We begin with a nanobody and its target, a response regulator from Cytophagales, possibly just one domain of it. Every structure and every verdict on binding here comes from computation, not experiment.

The target: MDKKSVLVVDDERDICMILSAMLEKKGFDVSVAYSHETAEKIIDEIKNKSIAFIDINLPDGDGYSLATRLKKKSNDAIVYLISARETPEDSDLKQSMADGFISKPFSKKEIFEAINNEEL

The starting design: QVQLQESGGGLVQAGGSLRLSCAASGQTGRLAQTGWFRQAPGKEREFVALIIDIFDITYYADSVQGRFTISRDNAETTVYLQMNSLKPEDTAVYYCAAGDRFTLFDEEEYDYWGQGTQVTVSS

Computed backbone of the complex, before any changes:
Amino acid sequence: MDKKSVLVVDDERDICMILSAMLEKKGFDVSVAYSHETAEKIIDEIKNKSIAFIDINLPDGDGYSLATRLKKKSNDAIVYLISARETPEDSDLKQSMADGFISKPFSKKEIFEAINNEEL
Amino acid sequence: QVQLQESGGGLVQAGGSLRLSCAASGQTGRLAQTGWFRQAPGKEREFVALIIDIFDITYYADSVQGRFTISRDNAETTVYLQMNSLKPEDTAVYYCAAGDRFTLFDEEEYDYWGQGTQVTVSS
Repeated sequence: MDKKSVLVVDDERDICMILSAMLEKKGFDVSVAYSHETAEKIIDEIKNKSIAFIDINLPDGDGYSLATRLKKKSNDAIVYLISARETPEDSDLKQSMADGFISKPFSKKEIFEAINNEEL
Repeated sequence: QVQLQESGGGLVQAGGSLRLSCAASGQTGRLAQTGWFRQAPGKEREFVALIIDIFDITYYADSVQGRFTISRDNAETTVYLQMNSLKPEDTAVYYCAAGDRFTLFDEEEYDYWGQGTQVTVSS
């Protein structure tokens, strides 16, 4: 049985560490990228249904384009965008194909609800 | 709501040790992080240490790294700060703080605060 994969994309290393620890404890196989470029490489190699938490603001690109890239690679992938700003405009969210949005700072509940929506 | 109560402060000679306790009560299951801040006379309150709920990730200010240890009990309702090799510059009021969100070092984002406990380190 393949473990479900989670991709975490954020240039803030502490956020990646916290998310990774939380998700690994829930039994996920977690990949981490600290940049847009690294995230693109990981996304291009994804073979299984996956969940992603992607920060909108990255030093070398935006998270909207990563969400779109992942959805085109794996149509059934589930993508949550993360932002320290107010909720993205509805048009931006729809255009990215992301499934949802989580504000920074986030709570345990918000992350657990996102991954619970992925139970099959 | 969550309430926090500190204990364990006091007067100690330089080089000595103290252990602070922060007991949490109420809806403690929502807590994402618990930590310690301190405020010396005439200074801004500053971060000391924190522990992330449920995965035991810890962070320390550089000034206390290797001397202080943050931990929590098995029931996860009490957080401890073991302070070893104390120095006069560790003299401060120590505050326990906790929050529902992963804000790490931003004291303004912590939701719950204790009333503080005085630690005095004499030379």

Numbering runs sequentially along each chain, not by an antibody scheme. Substituted residues always belong to the binder, and the residues they touch to the target.

The nanobody sits across a helical surface and a neighbouring loop. Its CDR2 lies against the target's Asp14, Met17, Ile18, Ala21 and Met22, and reaches Lys108 and Phe112. Its CDR3 follows the target loop from Pro105 to Lys108 and also touches the helical surface, while the CDR1 backbone hydrogen-bonds to Lys108.

## Step 1: positions 52 and 53

We put leucine in place of Ile52, which rests on the target's Ile18, and alanine in place of Asp53, which forms a salt bridge with Lys108. If you make these substitutions, predicted binding drops sharply. No reliable pose emerges, so we cannot separate the altered branching from the lost charge.

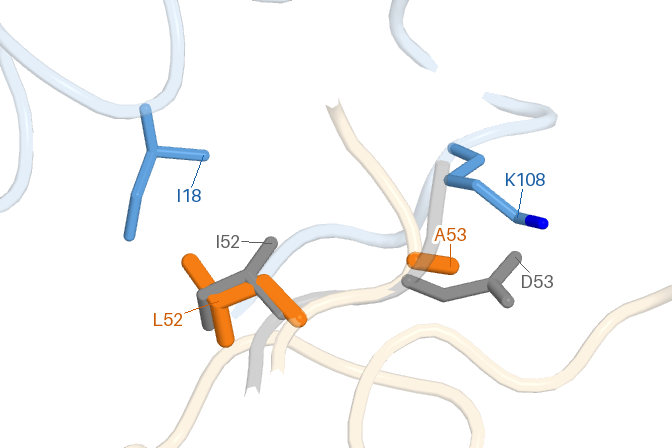
Leucine at 52 and alanine at 53 near target Ile18 and Lys108, with old side chains gray, new ones orange and target residues blue. Here and below, any dashes link polar atoms that lie close in one sampled model; the discussion ignores those that don't recur across predictions.

## Step 2: positions 55, 59, 101 and 102

Tyrosine goes in place of Phe55, which touches target Ala21 and Met22, and arginine in place of Tyr59, which hydrogen-bonds to Asp14. Asparagines replace Arg101, which contacts Pro105, Phe106 and Glu110, and Phe102, which spans Ile18, Met22 and the loop. This is likely a major setback. The binder has no dependable placement, perhaps because so much packing surface disappears.

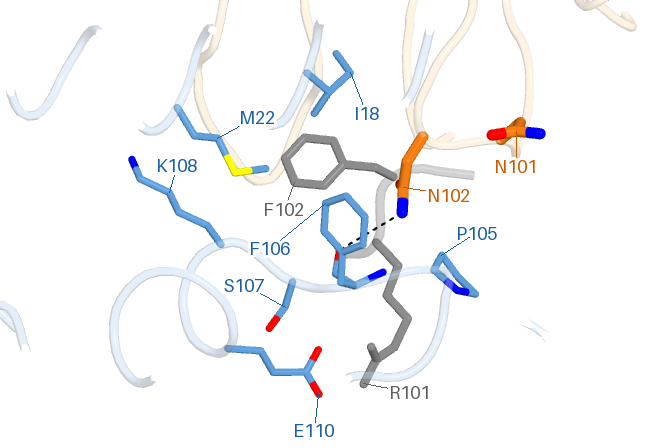
Asparagines at 101 and 102, with target Ile18, Met22, Pro105 to Lys108, and Glu110.

## Step 3: positions 30, 100 and 102

Now take threonines in place of Arg30 and Asp100, which graze target Lys108 and Ser107 respectively, and tryptophan in place of Phe102, between helix and loop. Once these are in, affinity is expected to be much lower. The pose is uncertain; tryptophan may be too bulky, though it does not come alone.

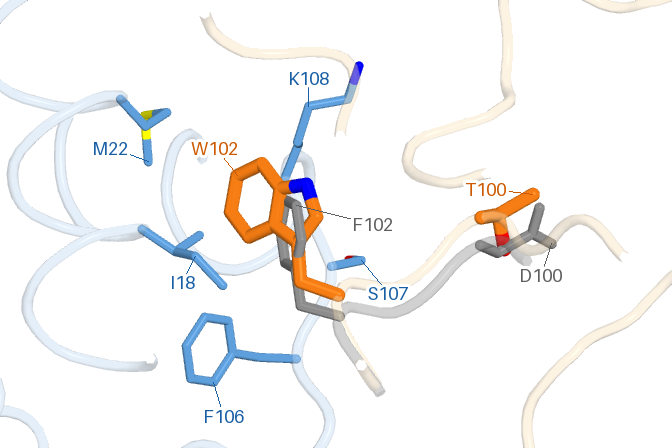
Tryptophan at 102 and threonine at 100, with target Ile18, Met22 and Phe106 to Lys108.

## Step 4: positions 53 and 55

Serine goes in place of Asp53, the partner of target Lys108, and proline in place of Phe55, over Ala21 and Met22. This binder is a stronger predicted hit than the start, and becomes the best design so far.

Serine hydrogen-bonds to Lys108, and proline keeps both of phenylalanine's contacts. The binder's Ile54 now reaches target Lys25, and its Ile57 reaches Ile18. A compact residue at 55 may let CDR2 settle closer.

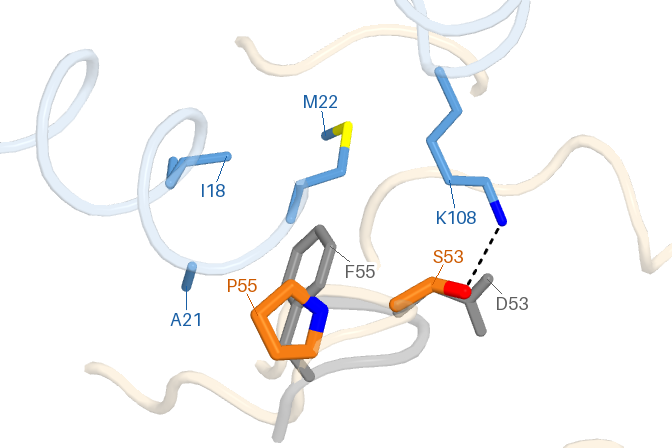
Proline at 55 and serine at 53, with target Ile18, Ala21, Met22 and Lys108.

## Step 5: positions 31, 52, 55 and 103

We put alanine in place of Leu31, whose backbone bonds to target Lys108, and glycine in place of Thr103, against Pro105. Threonines replace Ile52, on Ile18, and Pro55, on Ala21 and Met22. Make these substitutions and modelled binding falls steeply. There is no trustworthy pose, but hydroxyls plausibly suit this hydrophobic patch poorly.

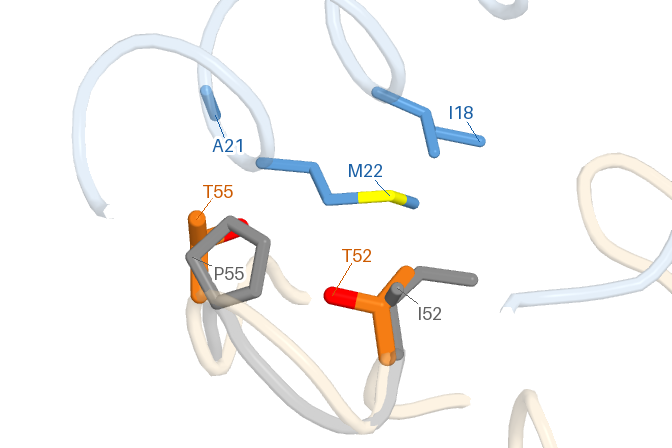
Threonines at 52 and 55, overlaid on the earlier pose, with target Ile18, Ala21 and Met22.

## Step 6: positions 31, 52, 59 and 102

Here we have tyrosine in place of Leu31, by target Lys108; phenylalanine in place of Ile52, on Ile18; valine in place of Tyr59, on Asp14 and Met17; and leucine in place of Phe102, between helix and loop. The combination is likely a large setback. Without a settled pose, contacts cannot tell us why.

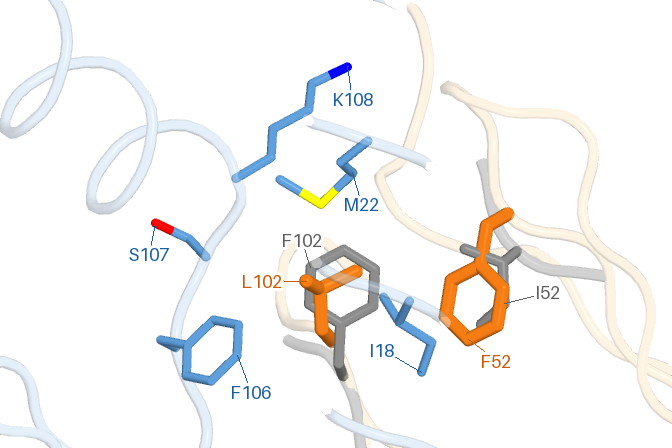
Leucine at 102 and phenylalanine at 52, with target Ile18, Met22 and Phe106 to Lys108.

## Step 7: positions 55 and 101

Leucine goes in place of Pro55, over target Ala21 and Met22, and methionine in place of Arg101, which bonds to the Pro105 backbone and pairs with Glu110. With both in, predicted affinity is far lower. No clear pose results. Methionine cannot reproduce arginine's polar bonds, and leucine may crowd the helix; either could matter.

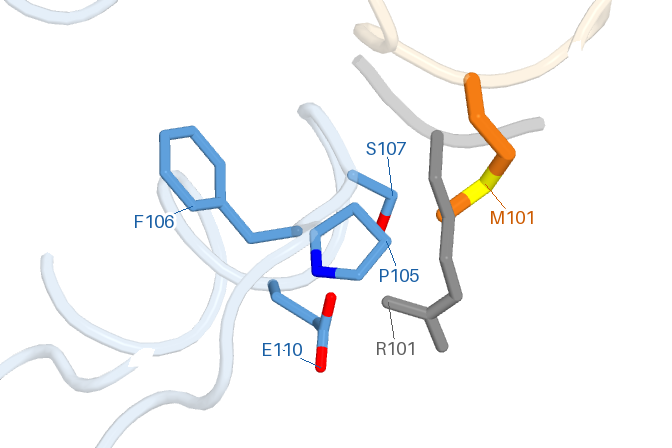
Methionine at 101, with target Pro105, Phe106, Ser107 and Glu110.

## Step 8: positions 54, 57 and 102

Consider phenylalanine in place of Ile54, against target Lys25; threonine in place of Ile57, on Met17 and Ile18; and serine in place of Phe102, on Ile18, Met22 and the loop. This is a much weaker computed hit than the best design so far. Its placement is unresolved, possibly through lost hydrophobic contact.

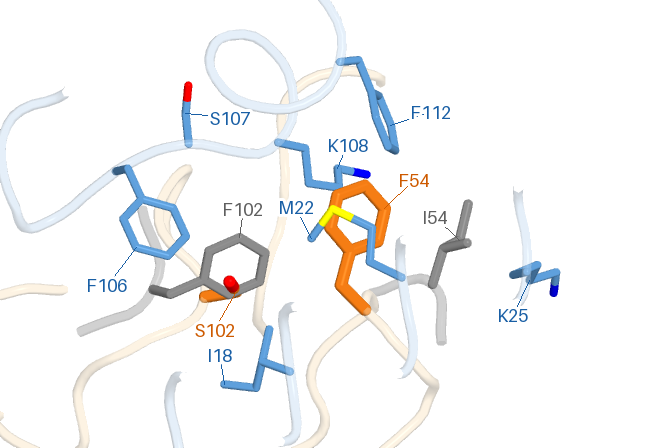
Serine at 102 and phenylalanine at 54, overlaid on the earlier pose, with target Ile18, Met22, Lys25, Phe106 and Phe112.

## Step 9: positions 30, 52, 55 and 105

Valines go in place of Ile52, on target Ile18, and Pro55, on Ala21 and Met22. Aspartate replaces Arg30, which brushes Lys108, and lysine replaces the binder's Phe105, which brushes Asp14. If you make these substitutions, predicted binding goes up, so we carry them forward.

Val52 holds Ile18, Val55 holds Ala21, and the binder's Ile54 picks up Met22. Asp30 stays peripheral, and Lys105 makes no lasting contact. Small branched side chains may fit this helix well, though no substitution is isolated.

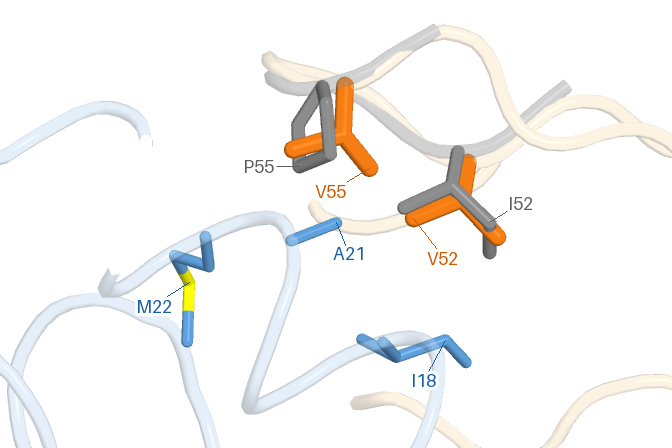
Valines at 52 and 55, with target Ile18, Ala21 and Met22.

## Step 10: positions 59, 100, 102 and 104

We put serines in place of Tyr59, bonded to target Asp14, and Asp100, grazing Ser107. Valine replaces Phe102, between helix and loop, and glutamine replaces Leu104, on Asp14 and Ile18. This is likely a severe setback.

Ser59 loses Asp14. Val102 keeps its backbone bond to Phe106 but gives up Met22, Ser107 and Lys108. Gln104 moves to Pro105, which the binder's Thr103 leaves. The shorter side chains probably cannot span the site.

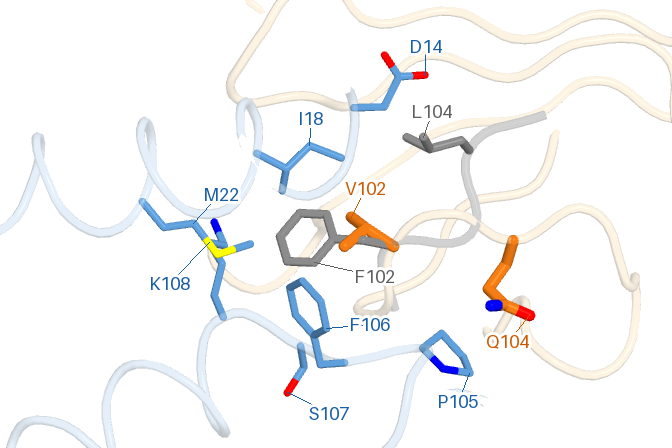
Valine at 102 and glutamine at 104, with target Asp14, Ile18, Met22 and Pro105 to Lys108.

## Step 11: positions 29 and 32

Aspartates go in place of Gly29, whose backbone bonds to target Lys108, and Ala32, which has no consistent contact. Once they are in, affinity is predicted to be higher, and both stay.

Asp29 retains the backbone bond. Asp32 nestles against Ser107 and Lys108, hydrogen-bonding to the lysine's backbone and pairing with its positive charge. That pairing is a plausible explanation, although the two substitutions arrive together.

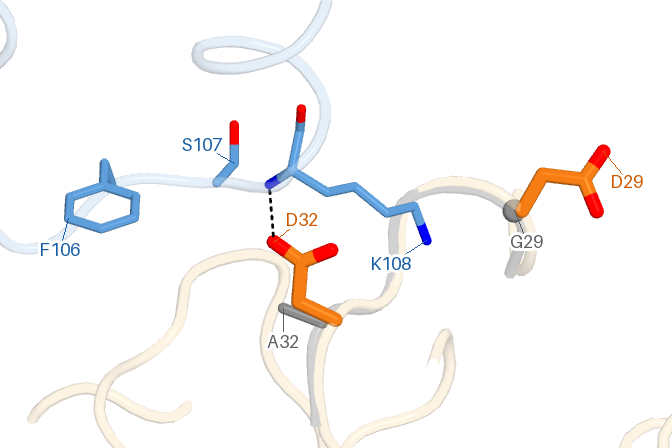
Aspartates at 29 and 32, with target Phe106, Ser107 and Lys108.

## Step 12: positions 30, 31, 59 and 104

Take alanine in place of Asp30, which skims target Lys108, and glycine in place of Leu31, backbone-bonded to it. Asparagine replaces Tyr59, on Asp14 and Met17, and tyrosine replaces Leu104, on Asp14 and Ile18. We get a far weaker predicted hit than the best design so far.

The binder shifts. Tyr104 meets target Arg85, Lys104 and Pro105, but positions 30, 31 and 59 disengage, and the binder's Asp29 and Asp32 lose hydrogen bonds to Lys108. The new packing apparently cannot compensate.

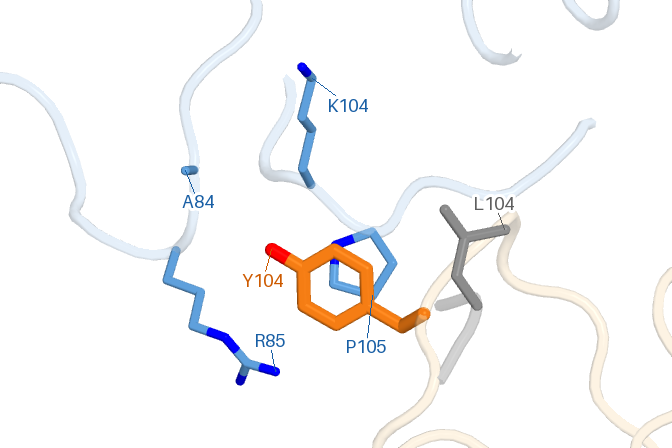
Tyrosine at 104, with the old binder overlaid on the new pose, near target Ala84, Arg85, Lys104 and Pro105.

## Step 13: positions 31, 59 and 102

Glycine goes in place of Leu31, at target Lys108; serine in place of Tyr59, on Asp14 and Met17; and tyrosine in place of Phe102, between helix and loop. Make these substitutions and computed binding goes down a long way.

Tyr102 keeps most of phenylalanine's contacts, but positions 31 and 59 let go, the pose moves, and the same CDR1 bonds vanish as in step 12. That suggests the shared changes, glycine at 31 and losing Tyr59, contribute.

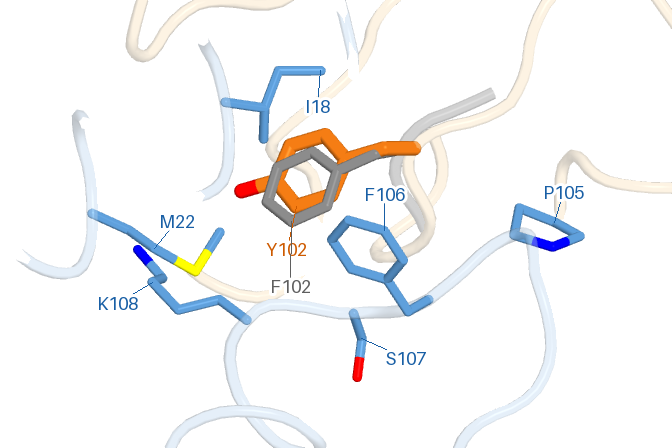
Tyrosine at 102, with target Ile18, Met22 and Pro105 to Lys108.

## Step 14: positions 52, 53 and 105

We put isoleucine in place of Val52, on target Ile18. Leucine replaces Ser53 and phenylalanine replaces Lys105, neither of which steadily touches the target now. This is likely an improvement, and we keep it.

Ile52 still rests on Ile18, Leu53 makes no regular contact, and Phe105 only grazes Asp14. These contacts do not explain the gain.

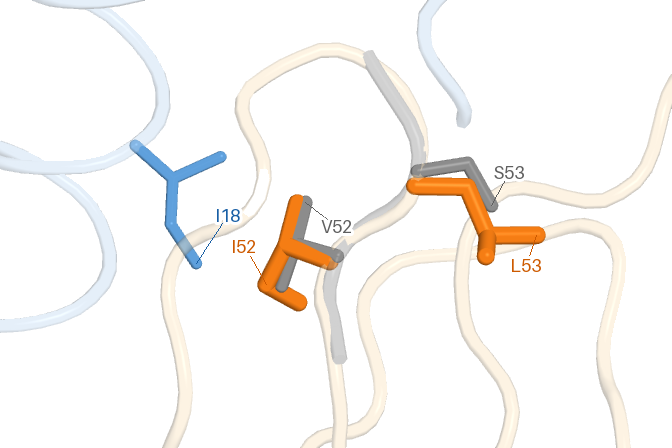
Isoleucine at 52 and leucine at 53, with target Ile18.

## Step 15: positions 59 and 102

Asparagine goes in place of Tyr59, on target Asp14 and Met17, and serine in place of Phe102, on Ile18, Met22 and the loop. Once they are in, expected affinity is much lower.

Asn59 loses contact, and Ser102 keeps only the backbone bond to Phe106. The binder repositions, gaining some packing elsewhere, but its Asp32 loses the salt bridge and its Ile54 loses Phe112 and a bond to Lys25. The backbone bond seems insufficient without the aromatic rings.

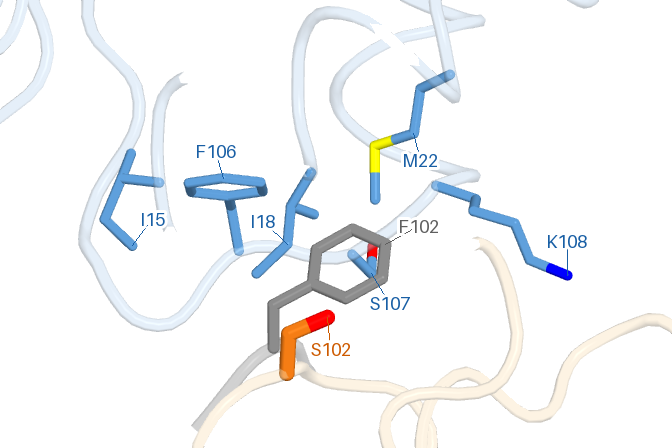
Serine at 102, with target Ile15, Ile18, Met22 and Phe106 to Lys108.

## What the target wants

The best design overall comes from step 14 and builds on steps 4, 9 and 11. It is predicted to bind far better than the start, with a confidently modelled interface.

Its sequence: QVQLQESGGGLVQAGGSLRLSCAASGQTDDLDQTGWFRQAPGKEREFVALIILIVDITYYADSVQGRFTISRDNAETTVYLQMNSLKPEDTAVYYCAAGDRFTLFDEEEYDYWGQGTQVTVSS

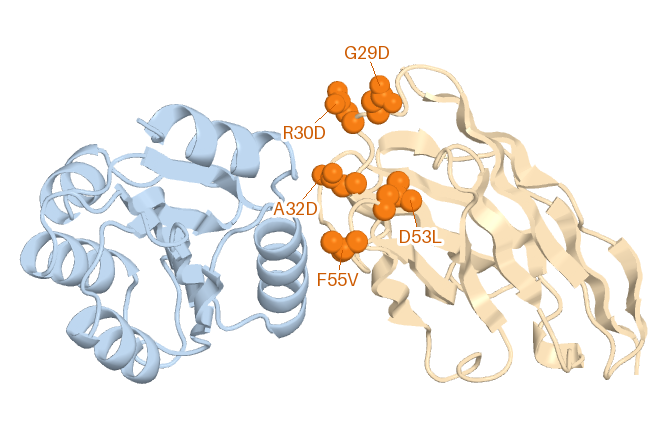
The whole final complex, with the target pale blue, the binder pale orange and side chains that differ from the start as orange spheres.

The predictions favor phenylalanine at binder position 102, bridging the target's Ile18, Met22 and loop while bonding to the Phe106 backbone, and tyrosine at 59, reaching Asp14 and Met17. Every step replacing either fares much worse, though always with other substitutions present.

Over the target's helices, they favor branched hydrophobic residues: isoleucines at 52, 54 and 57, and a compact valine at 55. Along its loop, they keep the binder's Arg101 and Thr103, with Leu104 nearby on target Asp14. At target Lys108, they favor aspartate at 32 and backbone hydrogen bonds from 29 and 31, while the original salt bridge from 53 appears dispensable.

They disfavor combinations that shrink those aromatic anchors, put polar side chains on the hydrophobic patch, or place glycine at 31.